Designing a minibinder against an SMI1/KNR4 family protein

The binder covers a patch of beta strands on an SMI1/KNR4 family protein, where aromatic and aliphatic side chains lie among glutamates, along with the loops beside it.

Target sequence: MQALLTDELNQYSTNTVMQLAEDKSSLIWHFRIRNLIAPNSTVFPDLLSFPPVIISFIQKLDSYINLNDNWDSYGAVAPSVISIRNARRFLINNANVSLPYYFISPGVNGEVMIELSKGRKAAEIYFNSDKSTELLLFENNNCLLESNLKDSIKELIKFFND

Starting 71-residue minibinder: MPKDISPEVREEIEEVALEMVKRQGVDVSDSELSSIKFDILDQFRDVPGIDDFRPQIMKMLYEIREELKKQ

Computed backbone of the complex, before any changes:
Amino acid sequence: MQALLTDELNQYSTNTVMQLAEDKSSLIWHFRIRNLIAPNSTVFPDLLSFPPVIISFIQKLDSYINLNDNWDSYGAVAPSVISIRNARRFLINNANVSLPYYFISPGVNGEVMIELSKGRKAAEIYFNSDKSTELLLFENNNCLLESNLKDSIKELIKFFND
Amino acid sequence: MPKDISPEVREEIEEVALEMVKRQGVDVSDSELSSIKFDILDQFRDVPGIDDFRPQIMKMLYEIREELKKQ
């Protein structure tokens, strides 16, 4: 999963939304142009079919592109384009899975974190600037498992349904 | 994005964070720091805006661990 996501996101990461404003050759640019040109489409039809929490998280992710270094006024590194795009792809690819998404945030070292929460169970997914991913599972605030994103969907579904 | 938590509340969080990391020791892992972050969020759950302070709590924890390693 991580290698496949990395390949797709490397393709997209060279052509982020910010880069698409300045570069018209990418696949992401084609998606943006197509959505803008389709006049009977209300606004991004693919996003309107997603659960509301997914739409909300994607909107927050897209806003992270505008953050600069020191965005927290305490020296935080700007979220990396790679981290933003990996998190965005994760949300899109898994929009059909009912997961208890709770919070999304940039980290202080260029990563993006997605937090899930249900009762006494929580999970964190880290999308790091070096393209690595981490999954942490918690119960009663104690870490039960550390793994990579490759297994995250199966582990997340099992964890929150047990 | 993170907004201002009052300096007084920030100092309280820093004191709790220091005590919790000291209890774990200098070899505390990143995942254990995340556990401490969750405990801090629980303790300060009534503070407005605390949810947006997650990155700053993690930064405090990382800095405390690094500082303790120098001792």
């Amino acid at each position: 999963m991580q290698a496949l996501l990395t390949d797709e996101l490397n393709q997209y990461s060279t052509n982020t939304v910010m880069q698409l404003a300045e570069d018209k050759s990418s696949l992401i640019w084609h998606f943006r142009i197509r959505n803008l040109i389709a006049p009977n489409s209300t606004v991004f039809p693919d996003l309107l079919s997603f659960p509301p929490v997914i739409i909300s998280f994607i909107q927050k992710l897209d806003s992270y592109i505008n953050l600069n270094d020191n965005w927290d006024s305490y020296g935080a590194v700007a979220p990396s384009v790679i981290s933003i795009r990996n998190a965005r792809r994760f949300l899109i690819n898994n929009a059909n899975v009912s997961l208890p998404y709770y919070f999304i945030s940039p980290g202080v070292n260029g990563e993006v974190m997605i937090e899930l929460s249900k009762g006494r169970k929580a999970a964190e997914i880290y999308f790091n600037s070096d393209k690595s991913t981490e999954l942490l599972l918690f119960e009663n605030n104690n870490c039960l498992l550390e793994s990579n994103l490759k297994d995250s969907i199966k582990e997340l579904i099992k964890f929150f349904n047990d | 994005m993170p907004k201002d938590i009052s300096p007084e509340v920030r100092e309280e969080i820093e004191e709790v964070a220091l005590e919790m990391v000291k209890r774990q020791g200098v070899d505390v892992s990143d995942s254990e720091l995340s556990s401490i972050k969750f405990d801090i969020l629980d303790q300060f759950r009534d503070v407005p805006g605390i949810d947006d302070f997650r990155p700053q709590i993690m930064k405090m924890l990382y800095e405390i661990r690094e500082e303790l390693k120098k001792q």

The structures and binding outcomes here are all computed predictions, with no experimental measurements behind them. Each trial makes one or more replacements in the binder and is compared with the template, meaning the best design so far.

The first trial introduces R10L/R54H, and the predicted verdict for binding is severe impairment. In the template, binder Arg10 in helix 1 rests on target Tyr74, while binder Arg54 in helix 3 lies against target Phe103 and forms a salt bridge with Glu115. Both new side chains are shorter and largely uncharged, but the variant has no reliable placement, so neither can be singled out.

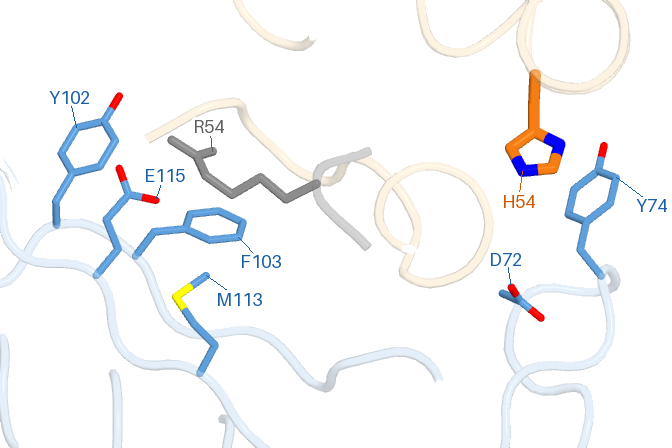
R54H is overlaid on the template pose near target Phe103 and Glu115, with the old side chain gray, the new one orange and target residues blue. Only one of the repeated predictions is pictured each time, with dashes for its possible hydrogen bonds; a bond that most other predictions lack is treated as absent in the text.

Given P2I/S34G/D39E, binding is expected to be greatly diminished. Binder Pro2 normally touches target Trp71. In helix 2, binder Ser34 hydrogen-bonds to target Glu124 and Tyr126, and binder Asp39 to target Asn141. Glycine removes a hydroxyl and glutamate pushes a carboxylate farther out, which may explain why no dependable complex emerges.

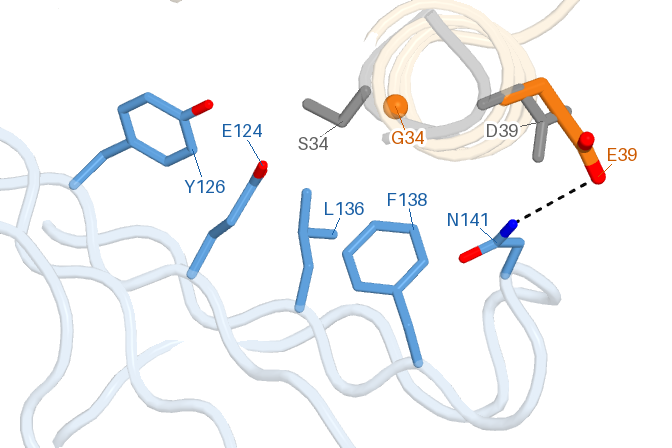
S34G and D39E are shown with target Glu124, Tyr126 and Asn141.

S34A/R54E/Q56M is predicted to weaken binding sharply. It removes the Ser34 hydroxyl and the Gln56 amide that hydrogen-bonds to target Asp72, and puts a negative charge where the binder faces target Glu115. Lost bonds and repulsion are both plausible causes, though the variant's pose is uncertain.

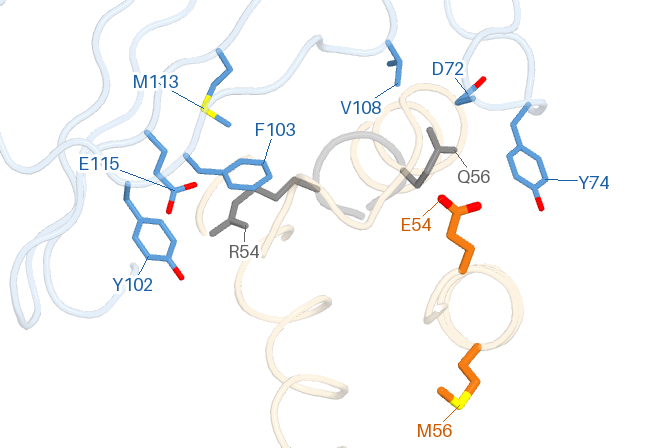
Q56M and R54E are overlaid on the template pose near target Asp72, Phe103 and Glu115.

The R10Y/S34G mutant is classed, by prediction, as strongly affinity-reducing. Binder Tyr10 keeps the contact with target Tyr74. Binder Gly34, however, loses the hydrogen bonds to target Glu124 and Tyr126 and only grazes Phe138, and binder Ser31 comes off target Leu136. The contacts point toward the glycine, which can also loosen a helix, although it is not tested alone.

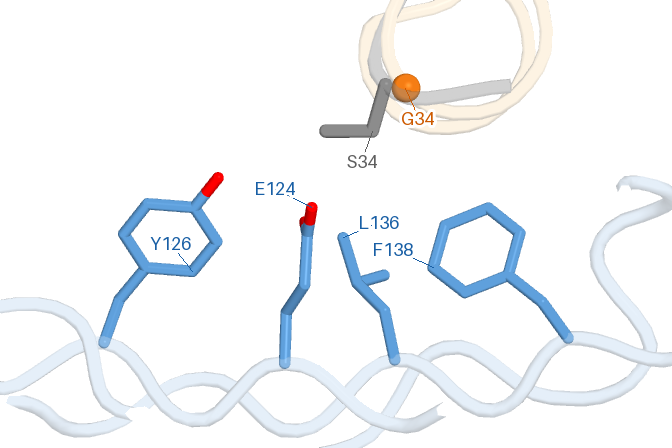
S34G is shown with target Glu124, Tyr126, Leu136 and Phe138.

The modelled effect of P2D/S31F on binding is highly detrimental. In the template, binder Ser31 fits against target Leu136 and Cys143 and hydrogen-bonds to Glu146. Phenylalanine cannot make that bond and may be too bulky, while binder Asp2 would bring a charge beside target Trp71. There is no trustworthy pose to settle which matters.

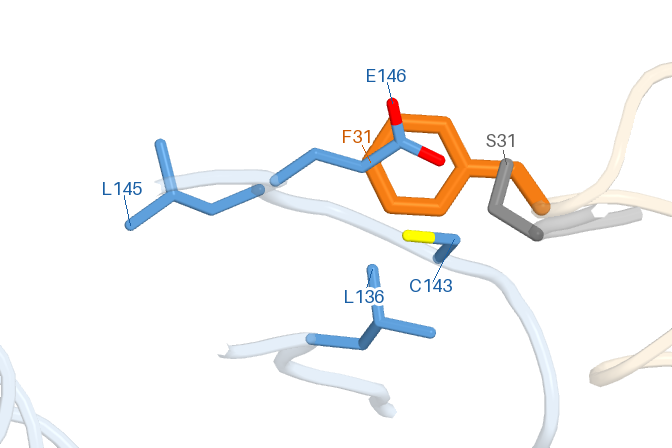
S31F is overlaid on the template pose near target Leu136, Cys143 and Glu146.

If K37H is introduced, the prediction is a large impairment of binding. Binder Lys37 forms a salt bridge with target Glu124, and this replacement alone leaves the binder without a settled position. Histidine, shorter and mostly neutral, probably lacks both the reach and the charge to pair with that glutamate.

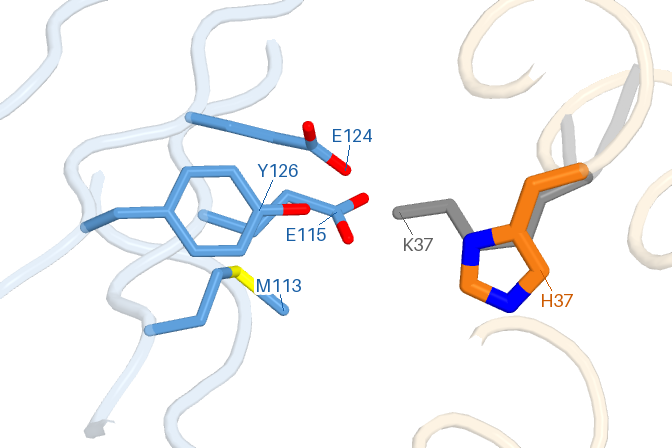
K37H is overlaid on the template pose near target Glu115 and Glu124.

Given M1I/F38R, much poorer binding is expected. Binder Met1 lies against target Leu67 and Trp71, and binder Phe38 nestles among target Glu115, Ala122, Glu124, Phe138 and Asn141. The variant cannot be placed with confidence. Despite the nearby acids, the site may suit a flat nonpolar ring better than a flexible cation.

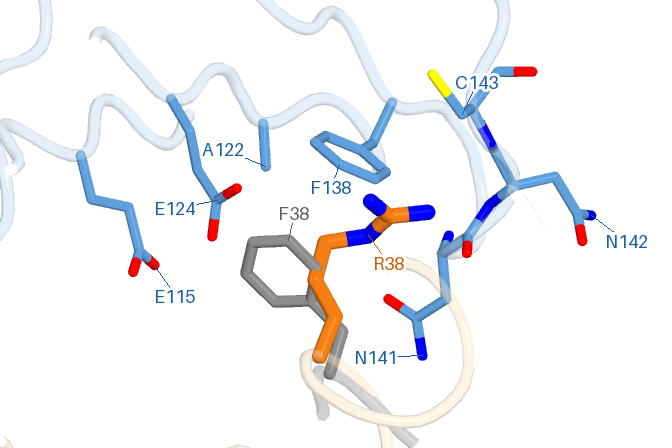
F38R is overlaid on the template pose near target Glu115, Glu124 and Phe138.

F38L/D39M/P55R greatly weakens predicted binding. The binder gives up the Phe38 ring, the Asp39 carboxylate that bonds to target Asn141, and the compact Pro55 that meets target Trp71. With no convincing complex to inspect, any of these losses could be responsible.

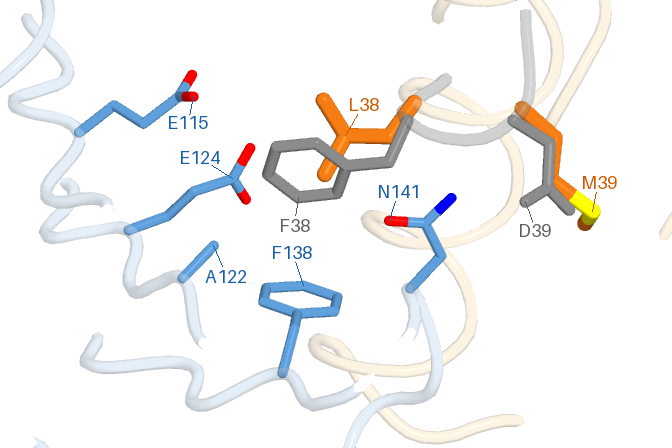
F38L and D39M are overlaid on the template pose near target Phe138 and Asn141.

For the K59G mutant, the computed classification is affinity-enhancing. Binder Lys59 in helix 3 hydrogen-bonds to the backbone of target Tyr74 and leans on Val108. Glycine merely brushes that valine, and binder Gln56 loses its hydrogen bond to target Asp72, so the contacts do not explain the gain. This variant succeeds the starting design as the template.

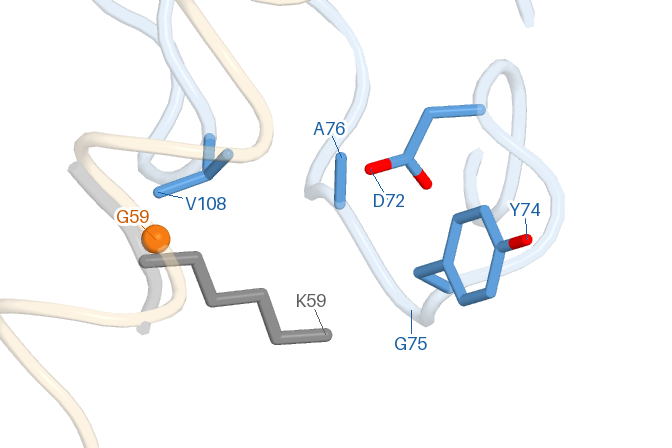
K59G is shown with target Asp72, Tyr74 and Val108.

The predicted effect of R54Y/P55V on binding is very unfavorable. Tyrosine cannot keep the salt bridge from binder Arg54 to target Glu115, and valine exchanges the neighboring proline's ring for a branched side chain. The new shapes may fit poorly against the target's strands, but the pose is too uncertain to tell.

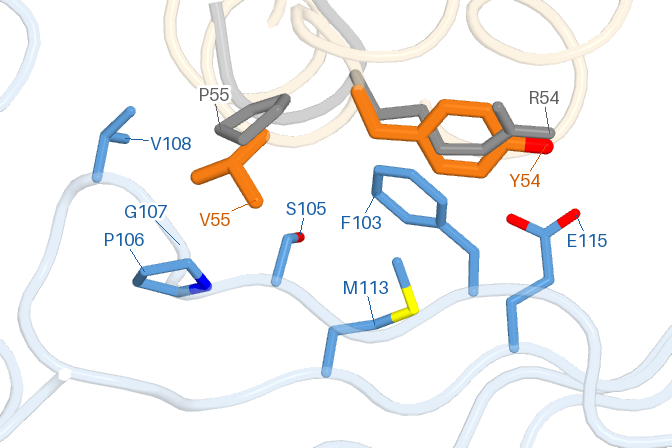
R54Y and P55V are overlaid on the template pose near target Phe103, Ser105 and Glu115.

If F38W is introduced, the computed verdict is impaired binding. Binder Trp38 occupies the same site, reaches target Tyr102 and hydrogen-bonds to Glu124, and binder Arg54 gains packing against target Glu115. Yet binder Ser31 loses touch with target Leu136, and binder Asp51 loses its hydrogen bond to target Tyr102. The larger ring seems to gain local contacts at the expense of the wider fit.

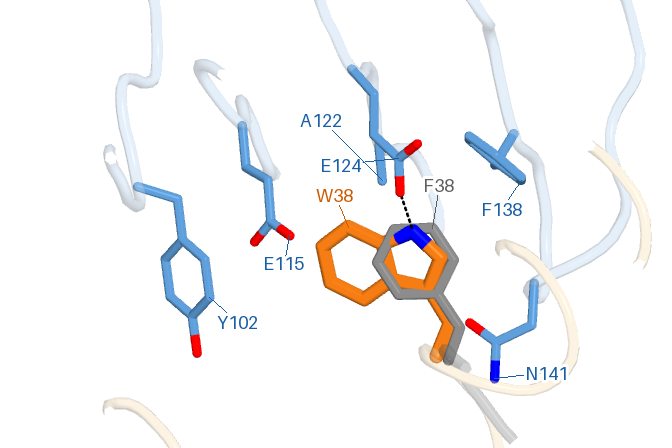
F38W is shown with target Tyr102, Glu124 and Phe138.

Given K3S/D51K, binding is expected to improve. Binder position 3 makes no lasting target contact before or after. In helix 3, binder Lys51 trades the aspartate's hydrogen bond to target Tyr102 for packing against Tyr102 and Phe103. Lysine's long chain suits aromatic faces, and its charge may suit this acidic surface, though K3S could also contribute. Both replacements enter the template.

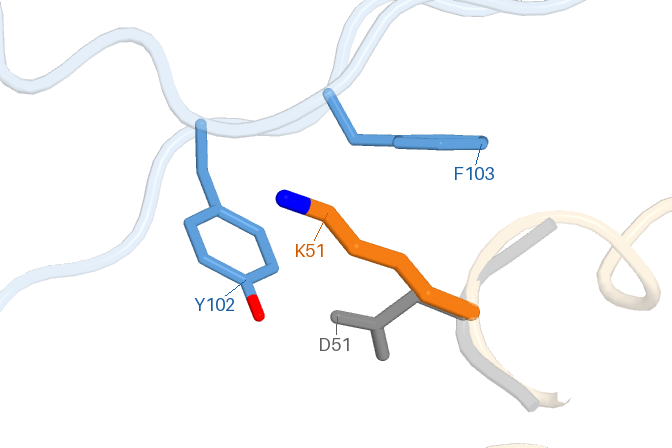
D51K is shown with target Tyr102 and Phe103.

M1F/Y62H/E63V improves predicted binding. Binder Met1 touches only target Tyr64 in the current template, whereas Phe1 also reaches target Leu67, Trp71 and Pro106. Binder His62 keeps the tyrosine's contact with target Val108, and binder Val63 meets target Tyr74, where the glutamate had no steady partner. Better nonpolar coverage is a likely reason, though the credit cannot be divided.

Elsewhere, binder Glu14 gains a hydrogen bond to target Tyr74, binder Lys37 a salt bridge to target Glu115, and binder Arg54 contact with target Tyr102. Binder Arg10 leaves target Tyr74, and binder Ser35 loses its bond to the target's Cys143 backbone. All three replacements are carried forward.

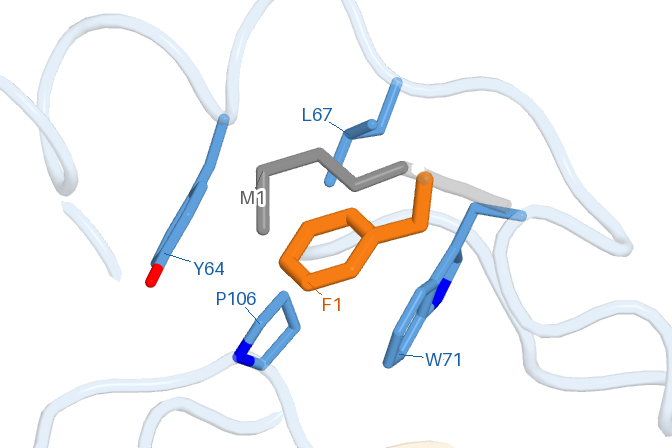
M1F is shown with target Tyr64, Leu67, Trp71 and Pro106.

The R54A mutant is predicted to be roughly affinity-neutral. Binder Arg54 contacts target Tyr102, Phe103 and Glu115, while alanine scarcely reaches Phe103. Binder Arg54 and Lys37 both lose their salt bridges to target Glu115, and binder Phe1 slips off target Tyr64. Binder Lys51 now pairs with that glutamate and may compensate, an option the earlier position 54 variants lacked. The template keeps Arg54.

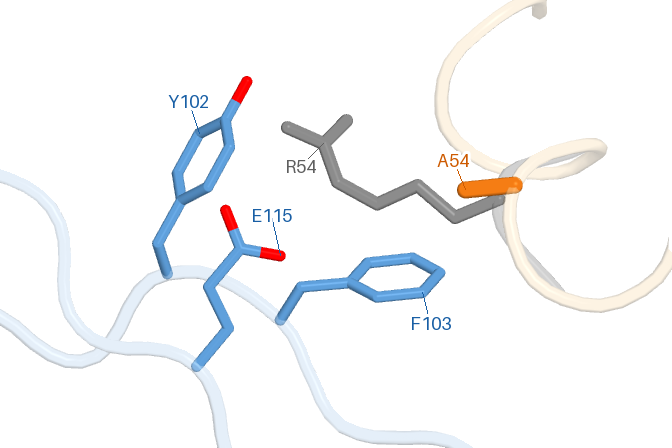
R54A is shown with target Tyr102, Phe103 and Glu115.

The computed effect of E14T on binding is about neutral. Binder Glu14 in helix 1 hydrogen-bonds to target Tyr74, and the shorter threonine makes no consistent contact. The bond appears to be worth little, perhaps because water can take its place. The template is unchanged.

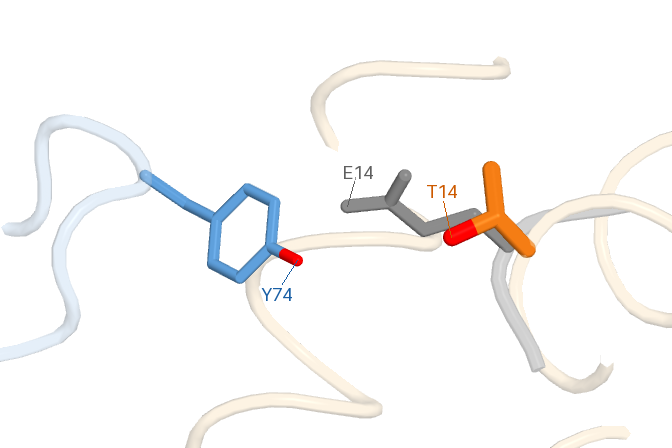
E14T is shown with target Tyr74.

If F1L/F38Q/K51M is introduced, binding is predicted to suffer badly. The binder loses the ring that meets target Trp71, the ring that meets target Phe138, and the charge beside target Tyr102. No reliable pose remains. The result agrees with the other trials that replace Phe38, but does not isolate it.

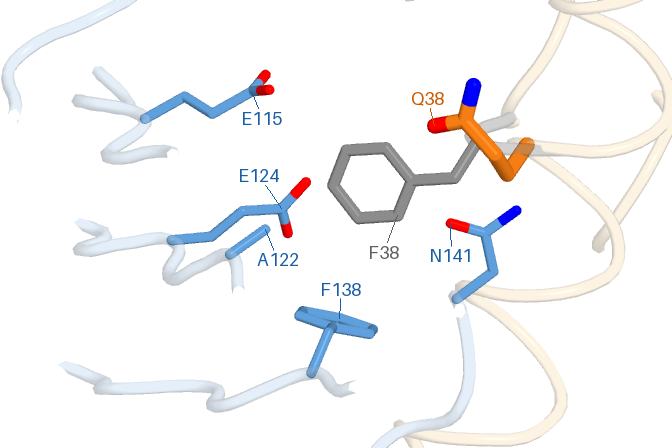
F38Q is overlaid on the template pose near target Glu115, Glu124 and Phe138.

The best design overall carries M1F/K3S/D51K/K59G/Y62H/E63V. It is predicted to bind far better than the starting design, with a confidently modelled interface.

Final sequence: FPSDISPEVREEIEEVALEMVKRQGVDVSDSELSSIKFDILDQFRDVPGIKDFRPQIMGMLHVIREELKKQ

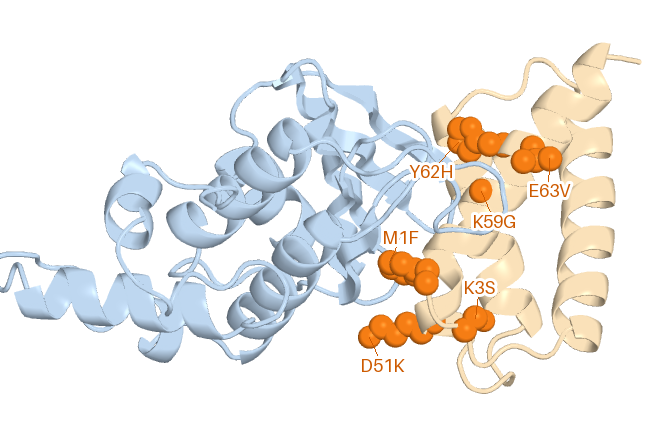
The whole final complex shows the target in pale blue and the binder in pale orange, with side chains that differ from the start as orange spheres.

The predictions favor a binder whose helix 2 fits closely against the target's strands. The clearest preferences are a long cation at binder position 37, facing target Glu124 and Glu115, and phenylalanine at 38, against target Phe138. Histidine at 37 and tryptophan at 38 are each unfavorable alone. Combined replacements also suggest keeping small hydroxyl side chains at binder positions 31 and 34, and aspartate at 39 for target Asn141.

Around that core, the predictions favor an aromatic residue at binder position 1 beside target Trp71, lysine at 51 over target Tyr102 and Phe103, and a small nonpolar residue at 63 against target Tyr74, each supported only in combination. Glycine is preferred to lysine at 59. In the final design, binder Glu14 and Arg54 can each be shortened at little predicted cost. The changes to avoid are chiefly those that disturb the size, charge or hydrogen bonding of helix 2's contact face, and possibly an acid or a bulky ring at binder position 54.